Scientist: A phenylalanine stands out from a helix of our target, a putative HAD superfamily hydrolase from Bacillota, and a 65-residue minibinder is modelled against it.

The target is: MTDDTLIVFIDCGDTIIDESTEVRDDRGIVQKADVIPGADKAIKAIKEAGYPIVMVADGEALSFFNMMHDHGLYDCFDAMIYSENVKARKPDPRMFKAAWGAVNASPEDAWRTVMIGNNLARDVKGANALGIHSIFLDWSPRYPKVAADASEQPNSTIHTPSELLPLLNQLQQQLLASSR

The starting binder is: MKKKFKLSKKNKKRFYKLFDDIVALPDEKIKEFLKDFHANLAVNGVTEEEFEQYVKEYKKYKKKQ

Computed backbone of the complex, before any changes:
């Protein structure tokens, strides 16, 4: 059961949370932000479908902690990997290795791992380098939407969070079919 | 054989700043945050024993204030 279940890595800023809505305190910690339309329903649906979910986010640990609790999403995540705590940023492999370790997995599980993110040079490039299936969310107005080279080419592209669960279910079925 | 505690000045300052940020949270949220924190540090070779020592030293530090 668990050996062939997809492991879901997901970014936060401009993937779950609309970065343009962030309000920060004097410490630079986010105190308020809105979810991208449909992202909260998508995360809950992915969790309900039985996929382990790990956040892999660049930024302040307390900011992401606050935002996920504020939207009732914190308990959907099996683990939270923050660049502030790791002392590295995507595409550094340490971020993804920490995510695997947090769910008792390893780089040997790359064949059943996906990374959902909005940044080609960080999320997609980091995933591609490790054999992780990259899912580009083409939503953010803040980052490039055209791959600079082959390392930034996503395996899949979506435009709204509501597309996530159907795509994951499709990838899961393809994985099960190929293991025969 | 006991491992020697090796927390650099830079890492100690980082931990204390982080703990100061969460001191106002309810106890259950502090536990959640510290669990997340430990999971992140494991990739850099920080053991559970070392992490517990960081928390213990922080508690002593806060009692002096």
């Amino acid at each position: 059961m668990t050996d062939d279940t997809l492991i879901v890595f997901i970014d936060c800023g401009d993937t779950i949370i609309d970065e343009s809505t962030e309000v920060r305190d004097d410490r630079g910690i986010v105190q308020k932000a809105d979810v991208i339309p449909g992202a909260d329903k998508a995360i809950k649906a992915i969790k309900e479908a039985g996929y382990p979910i790990v956040m892999v986010a660049d930024g302040e640990a307390l900011s992401f902690f606050n935002m996920m609790h504020d939207h009732g999403l914190y308990d959907c995540f099996d683990a939270m990997i923050y660049s502030e705590n790791v002392k590295a940023r995507k595409p550094d492999p340490r971020m993804f290795k920490a995510a695997w370790g947090a769910v008792n997995a390893s780089p040997e599980d790359a064949w059943r791992t996906v990374m959902i993110g909005n940044n080609l040079a960080r999320d997609v490039k980091g995933a591609n380098a490790l054999g992780i299936h990259s899912i580009f969310l083409d939503w953010s107005p803040r980052y490039p939407k055209v791959a600079a080279d082959a390392s930034e080419q996503p395996n899949s592209t979506i435009h709204t969070p509501s597309e996530l669960l159907p795509l994951l279910n499709q990838l899961q079925q393809q994985l099960l079919a190929s293991s025969r | 054989m006991k491992k020697k505690f090796k927390l650099s000045k830079k890492n100690k300052k980082r931990f204390y700043k982080l703990f100061d940020d969460i001191v106002a949270l309810p106890d259950e949220k502090i536990k959640e945050f510290l669990k997340d924190f430990h999971a992140n540090l494991a990739v850099n070779g920080v053991t559970e024993e070392e992490f517990e020592q960081y928390v213990k030293e922080y508690k002593k530090y806060k009692k002096k204030q």

Colleague: All structures and outcomes here are computed predictions, plausible but unverified by measurement.

Scientist: In the binder's second helix, Phe33 touches target Ala61, Leu62 and Phe65, Phe37 touches target Asn85, and Asn40 hydrogen-bonds to the target backbone at Met80 and Tyr82. Does Phe33→Ile/Phe37→Thr/Asn40→Leu make the binder less effective?

Colleague: Yes, it is predicted to be less effective, with no reliable placement on the target. Leucine cannot form asparagine's side-chain hydrogen bonds, which may contribute.

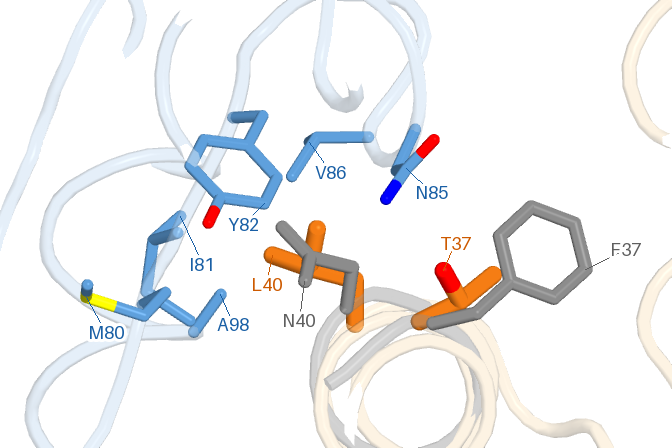
Asn40→Leu/Phe37→Thr overlaid on the earlier pose near target Met80, Tyr82 and Asn85, with old side chains gray, new ones orange and target residues blue. Throughout, dashed lines are the polar contacts of just the one model drawn; the text follows the consensus of the predictions, so the two can differ.

Scientist: Binder Asp36 hydrogen-bonds to target Tyr74, while Phe37 and, faintly, Leu41 touch target Asn85. Does Asp36→Tyr/Phe37→Leu/Leu41→Asp weaken binding?

Colleague: Yes, in the prediction it does, and the pose becomes uncertain. Tyrosine may be too bulky beside the target strand, but no change is isolated.

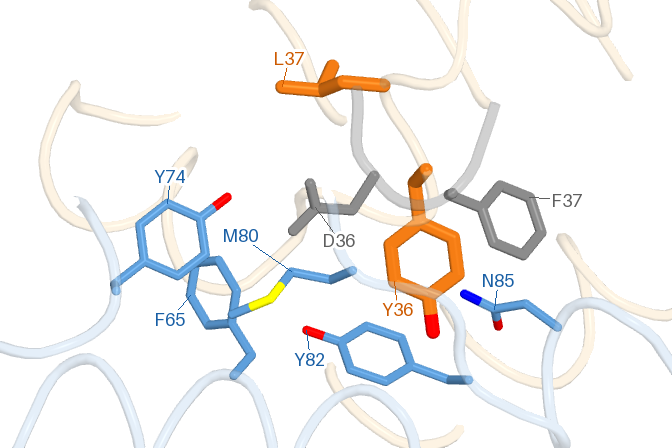
Asp36→Tyr/Phe37→Leu overlaid on the earlier pose near target Tyr74, Met80 and Asn85.

Scientist: Lys10, in the binder's first helix, has no lasting target contact. I wonder whether Lys10→Glu makes a weaker binder.

Colleague: Not weaker, just about equivalent as modelled. Glutamate finds no steady partner either, and the starting design remains the running best.

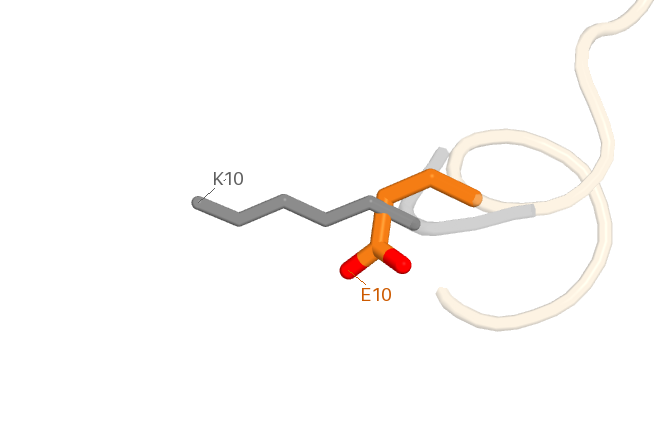
Lys10→Glu, with no target residue close enough to draw.

Scientist: Binder Asp21 makes a salt bridge and a backbone hydrogen bond with target Arg27. Does Asp21→Gly give better affinity than the running best has?

Colleague: No, poorer predicted affinity, and no dependable pose. Glycine removes the charge, so this version of the binder may rely on that salt bridge.

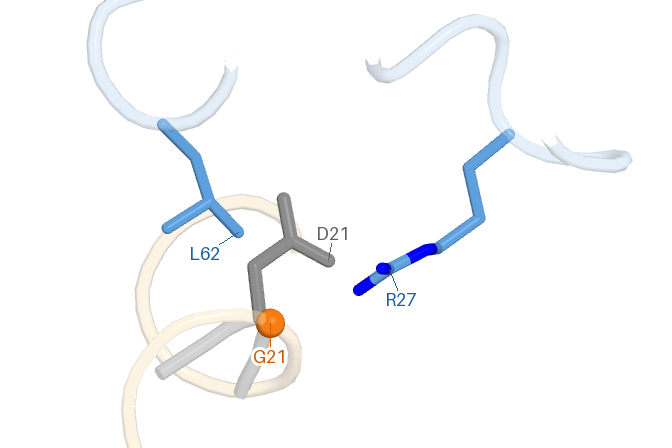
Asp21→Gly beside target Arg27 and Leu62.

Scientist: Binder Asp36 contacts target Tyr74 and Met80, and Asn44, in a binder loop, hydrogen-bonds to the backbone of target Val86. What would you expect Asp36→Asn/Asn44→Leu to do to binding?

Colleague: Probably weaken it. The binder has no clear position, perhaps because leucine cannot keep the loop's hydrogen bond.

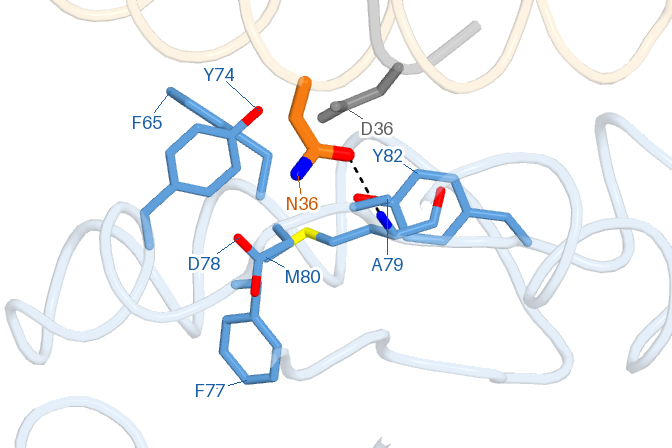
Asp36→Asn near target Tyr74, Ala79 and Met80.

Scientist: Binder Phe33 meets the patch around target Phe65, Asn40 bonds to the target strand, and Val43 rests on target Arg94, Lys97 and Ala98. Does Phe33→Trp/Asn40→Leu/Val43→Met render the binder less effective?

Colleague: Yes, less effective by prediction, with no settled contacts. The strand bonds are again sacrificed, and two larger side chains may crowd the interface.

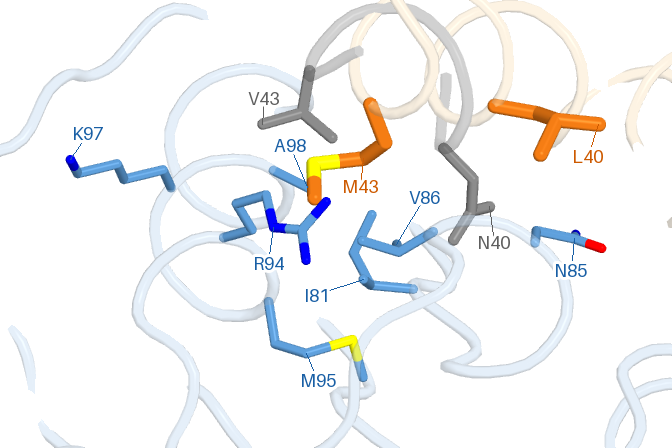
Asn40→Leu/Val43→Met overlaid on the earlier pose near target Ile81, Arg94 and Ala98.

Scientist: Binder Lys29 and Glu32 lie against target Phe65, with Glu32 hydrogen-bonded to target His69 and Asp36 to target Tyr74. Does Lys29→His/Glu32→Leu/Asp36→Ile weaken binding?

Colleague: Yes, it is expected to, and no convincing complex forms. Greasy side chains might seem suited to aromatic neighbours, but giving up both hydrogen bonds may cost more.

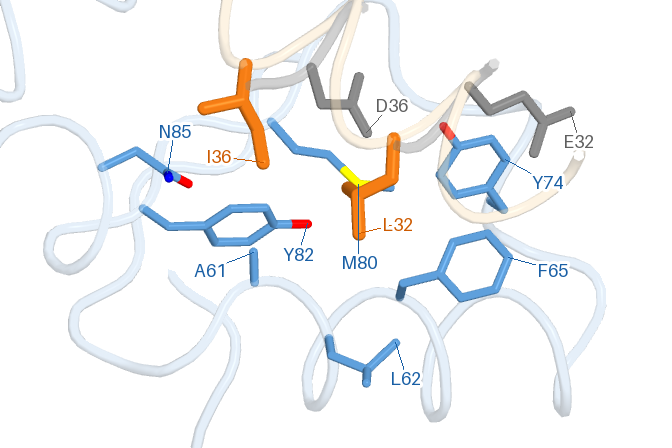
Glu32→Leu/Asp36→Ile near target Phe65, Tyr74 and Met80.

Scientist: Binder Arg14 sits against the similarly charged target Lys87, Leu18 grazes target Glu84 and Asn85, and Phe33 covers the hydrophobic patch. Could you tell me if Arg14→Glu/Leu18→Phe/Phe33→Ile makes a weaker binder?

Colleague: Not weaker; predicted stronger, in fact, so this becomes the running best. Glu14 forms a salt bridge with target Lys87, Phe18 reaches target Ala61, and Ile33 keeps target Ala61, Leu62 and Phe65. Binder Leu25 also gains target Leu62. Turning repulsion into attraction and covering more nonpolar surface could both help, though the credit cannot be divided.

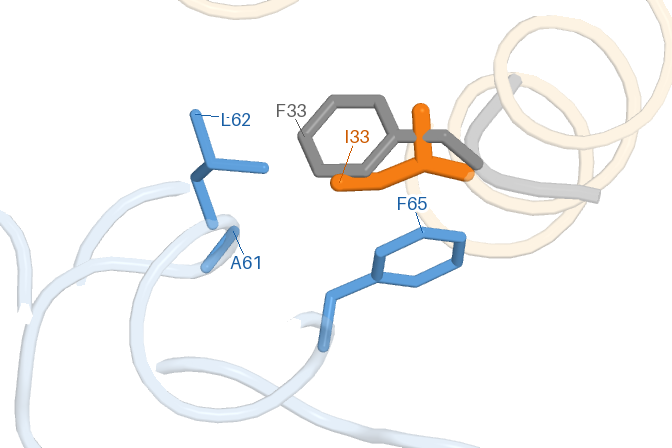
Phe33→Ile against target Ala61, Leu62 and Phe65.

Scientist: Binder Phe18 now touches target Ala61, Asp21 pairs with target Arg27, and Asp36 bonds to target Tyr74. Does Phe18→Arg/Asp21→Leu/Asp36→Glu improve affinity over the running best?

Colleague: No, computed affinity is far poorer, with no trustworthy pose. Placing a charge by the hydrophobic patch while removing a salt bridge is a plausible cause.

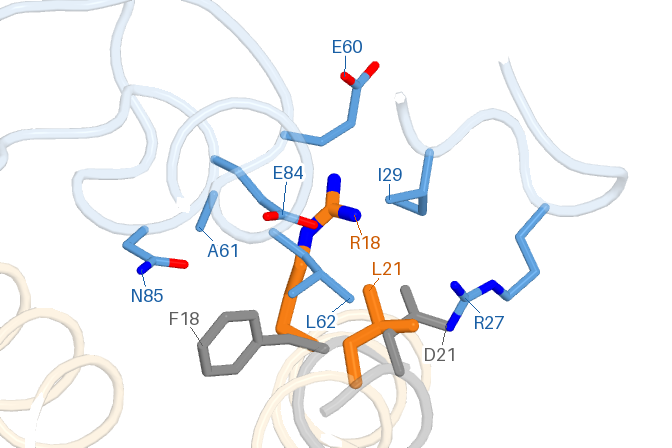
Phe18→Arg/Asp21→Leu overlaid on the earlier pose near target Arg27, Ala61 and Leu62.

Scientist: Binder Phe15 leans on target Lys87. What should Phe15→Tyr do to binding, if anything?

Colleague: Probably strengthen it greatly, and it carries forward. Tyr15 touches target Asn85 and Lys87 and hydrogen-bonds to the Asn85 backbone, so the added hydroxyl likely helps in this pose. Binder Glu14 trades its salt bridge for a backbone hydrogen bond with target Lys87. Binder Asp21 loses its bridge too but touches target Ile29, and Phe18 reaches target Glu84.

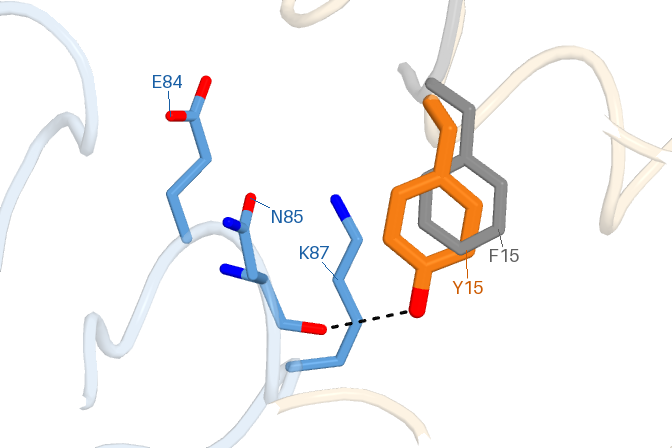
Phe15→Tyr beside target Glu84, Asn85 and Lys87.

Scientist: Binder Asp21 keeps its backbone bond to target Arg27 but lies near the negative target Glu84. Binder Asp36 hydrogen-bonds to target Tyr74 and Tyr82. Does Asp21→Gly/Asp36→Asn make the binder less effective?

Colleague: No, more effective as modelled, and both are kept. The pose shifts: Asn36 touches target Ala79 and bonds to the backbone of target Met80, while Gly21 just brushes target Leu62. Target Lys87 gains a hydrogen bond from binder Asn11 and regains its bridge to Glu14, though binder Tyr15 loses its bond to target Asn85.

Both changes appear in earlier losing variants, so context seems to matter. With its salt bridge already gone, Asp21 may have become dispensable, and asparagine can donate a hydrogen bond where aspartate cannot.

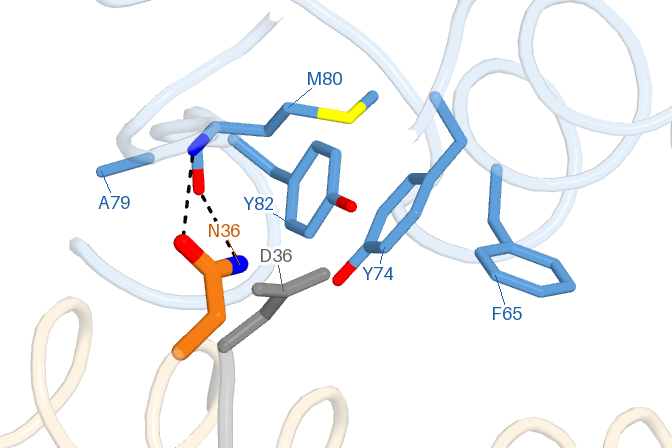
Asp36→Asn near target Ala79, Met80 and Tyr82.

Scientist: Binder Glu14 pairs with target Lys87 but sits close to target Glu84, and Phe37 rests on target Asn85. Does Glu14→His/Phe37→Tyr weaken binding?

Colleague: Yes, predicted binding falls sharply. His14 hydrogen-bonds to target Glu84 and Asn85, and Tyr37 also bonds to that asparagine. However, the salt bridge goes, binder Phe18 loses target Phe65, and binder Lys29 loses target Tyr74. Those losses may outweigh the new bonds.

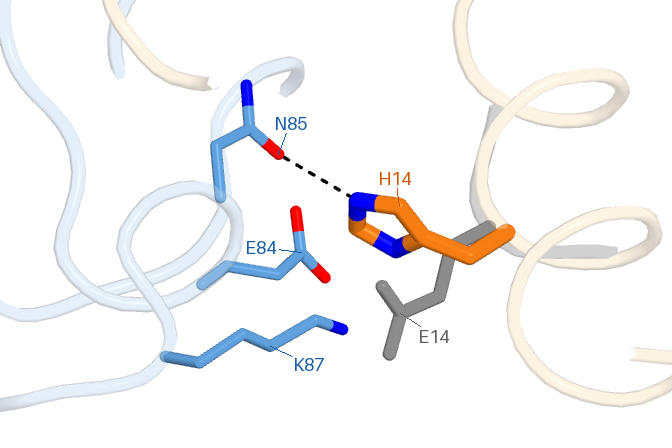
Glu14→His beside target Glu84, Asn85 and Lys87.

Scientist: Binder Tyr15 now only skims target Asn85, Phe37 lies against that residue, and Glu32 is near the like-charged target Asp75. I wonder if Tyr15→Glu/Glu32→Val/Phe37→Leu makes a weaker binder.

Colleague: Yes, a far weaker one by prediction, without a credible pose. Losing two aromatic rings may cost more than any relief of repulsion gains.

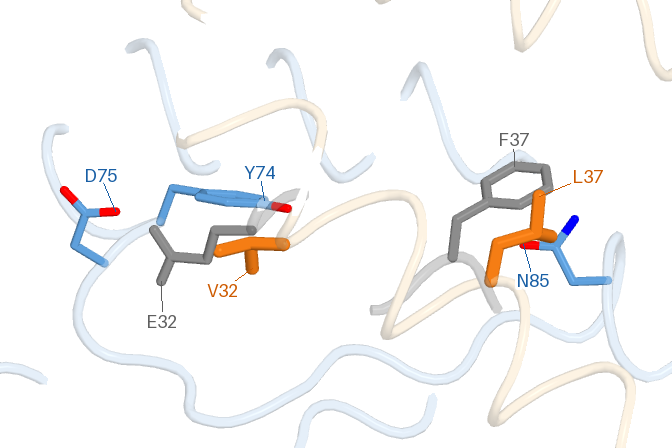
Glu32→Val/Phe37→Leu near target Tyr74, Asp75 and Asn85.

Scientist: Binder Phe18 now covers target Ala61, Leu62 and Phe65, while Glu32 remains near target Asp75. Does Phe18→Met/Glu32→Trp give better affinity than the running best?

Colleague: No, much poorer modelled affinity, and the placement is unresolved. Flexible methionine may cover the patch less well than a ring, or tryptophan may not fit.

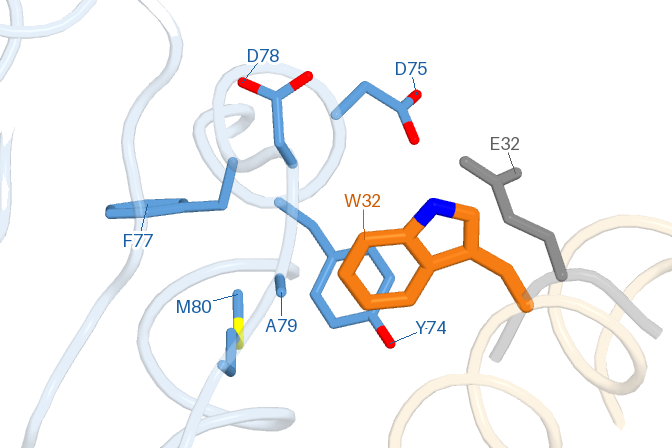
Glu32→Trp near target Tyr74, Asp75 and Phe77.

Scientist: Binder Phe37 touches target Asn85, and Asn44 hydrogen-bonds to target Arg94 and the Val86 backbone. What would you expect from Phe37→Tyr/Asn44→Leu?

Colleague: Probably much weaker binding, with no well-defined complex. Losing the loop's hydrogen bonds is a likely cost, but each change also occurs in another losing variant, so either could be responsible.

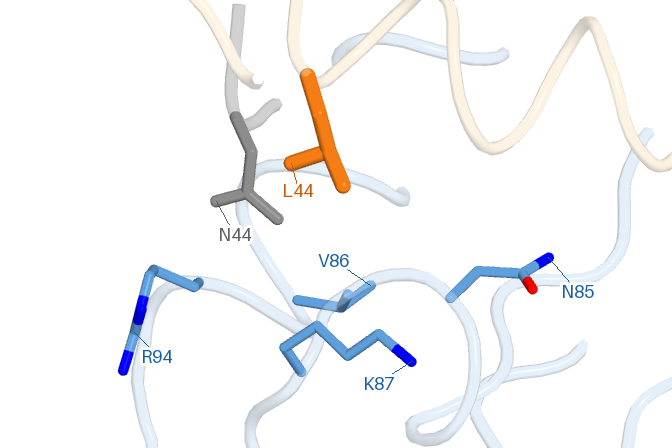
Asn44→Leu near target Val86 and Arg94.

Scientist: Binder Lys10 still lacks a steady target contact. Does Lys10→Glu render this binder less effective?

Colleague: No, it is predicted to be more effective, and the change stays. Glu10 has no lasting contact either, although binder Glu14 gains a hydrogen bond to target Asn85. The contacts do not clearly explain why a previously neutral change helps here.

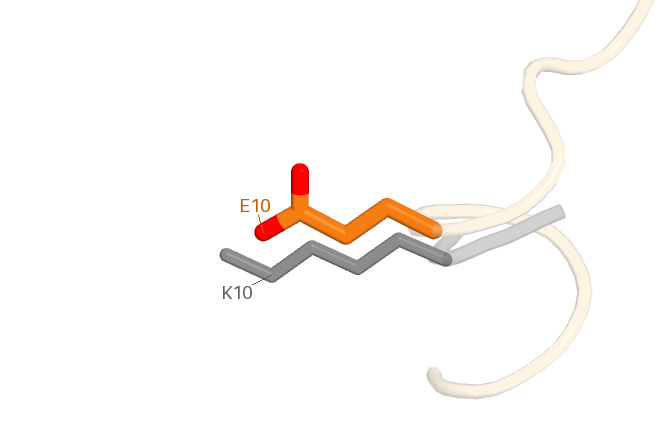
Lys10→Glu, with no target residue near enough to show.

Scientist: Which design is best overall?

Colleague: The one carrying Lys10→Glu/Arg14→Glu/Phe15→Tyr/Leu18→Phe/Asp21→Gly/Phe33→Ile/Asp36→Asn, which has a confidently modelled interface and is predicted to bind far better than the start.

Its sequence is: MKKKFKLSKENKKEYYKFFDGIVALPDEKIKEILKNFHANLAVNGVTEEEFEQYVKEYKKYKKKQ

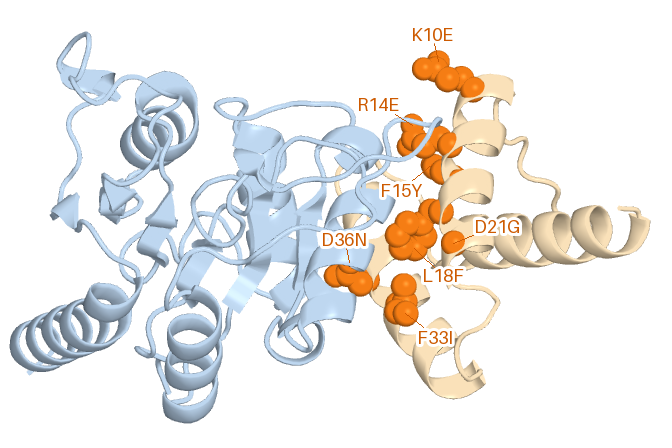
The whole final complex, with the target pale blue, the binder pale orange and side chains that differ from the start as orange spheres.

Scientist: So what does this target want from a binder?

Colleague: The predictions favor nonpolar cover around target Phe65, supplied by binder Phe18, Ile22, Leu25 and Ile33. Beside it, they favor amides that bond to the target backbone: binder Asn36 and Asn40 along the strand at Met80 and Tyr82, and Asn44 at target Val86. Around target Asn85 and Lys87, they favor binder Glu14 for its opposite charge, tyrosine at 15 and phenylalanine at 37. Binder Glu10 and Gly21 appear useful only in the right background.

They disfavor variants that replace those asparagines with leucine, put a charge at binder position 18, or add bulky rings at 32 or 36. These warnings come from combined changes, so they are less certain for any single position.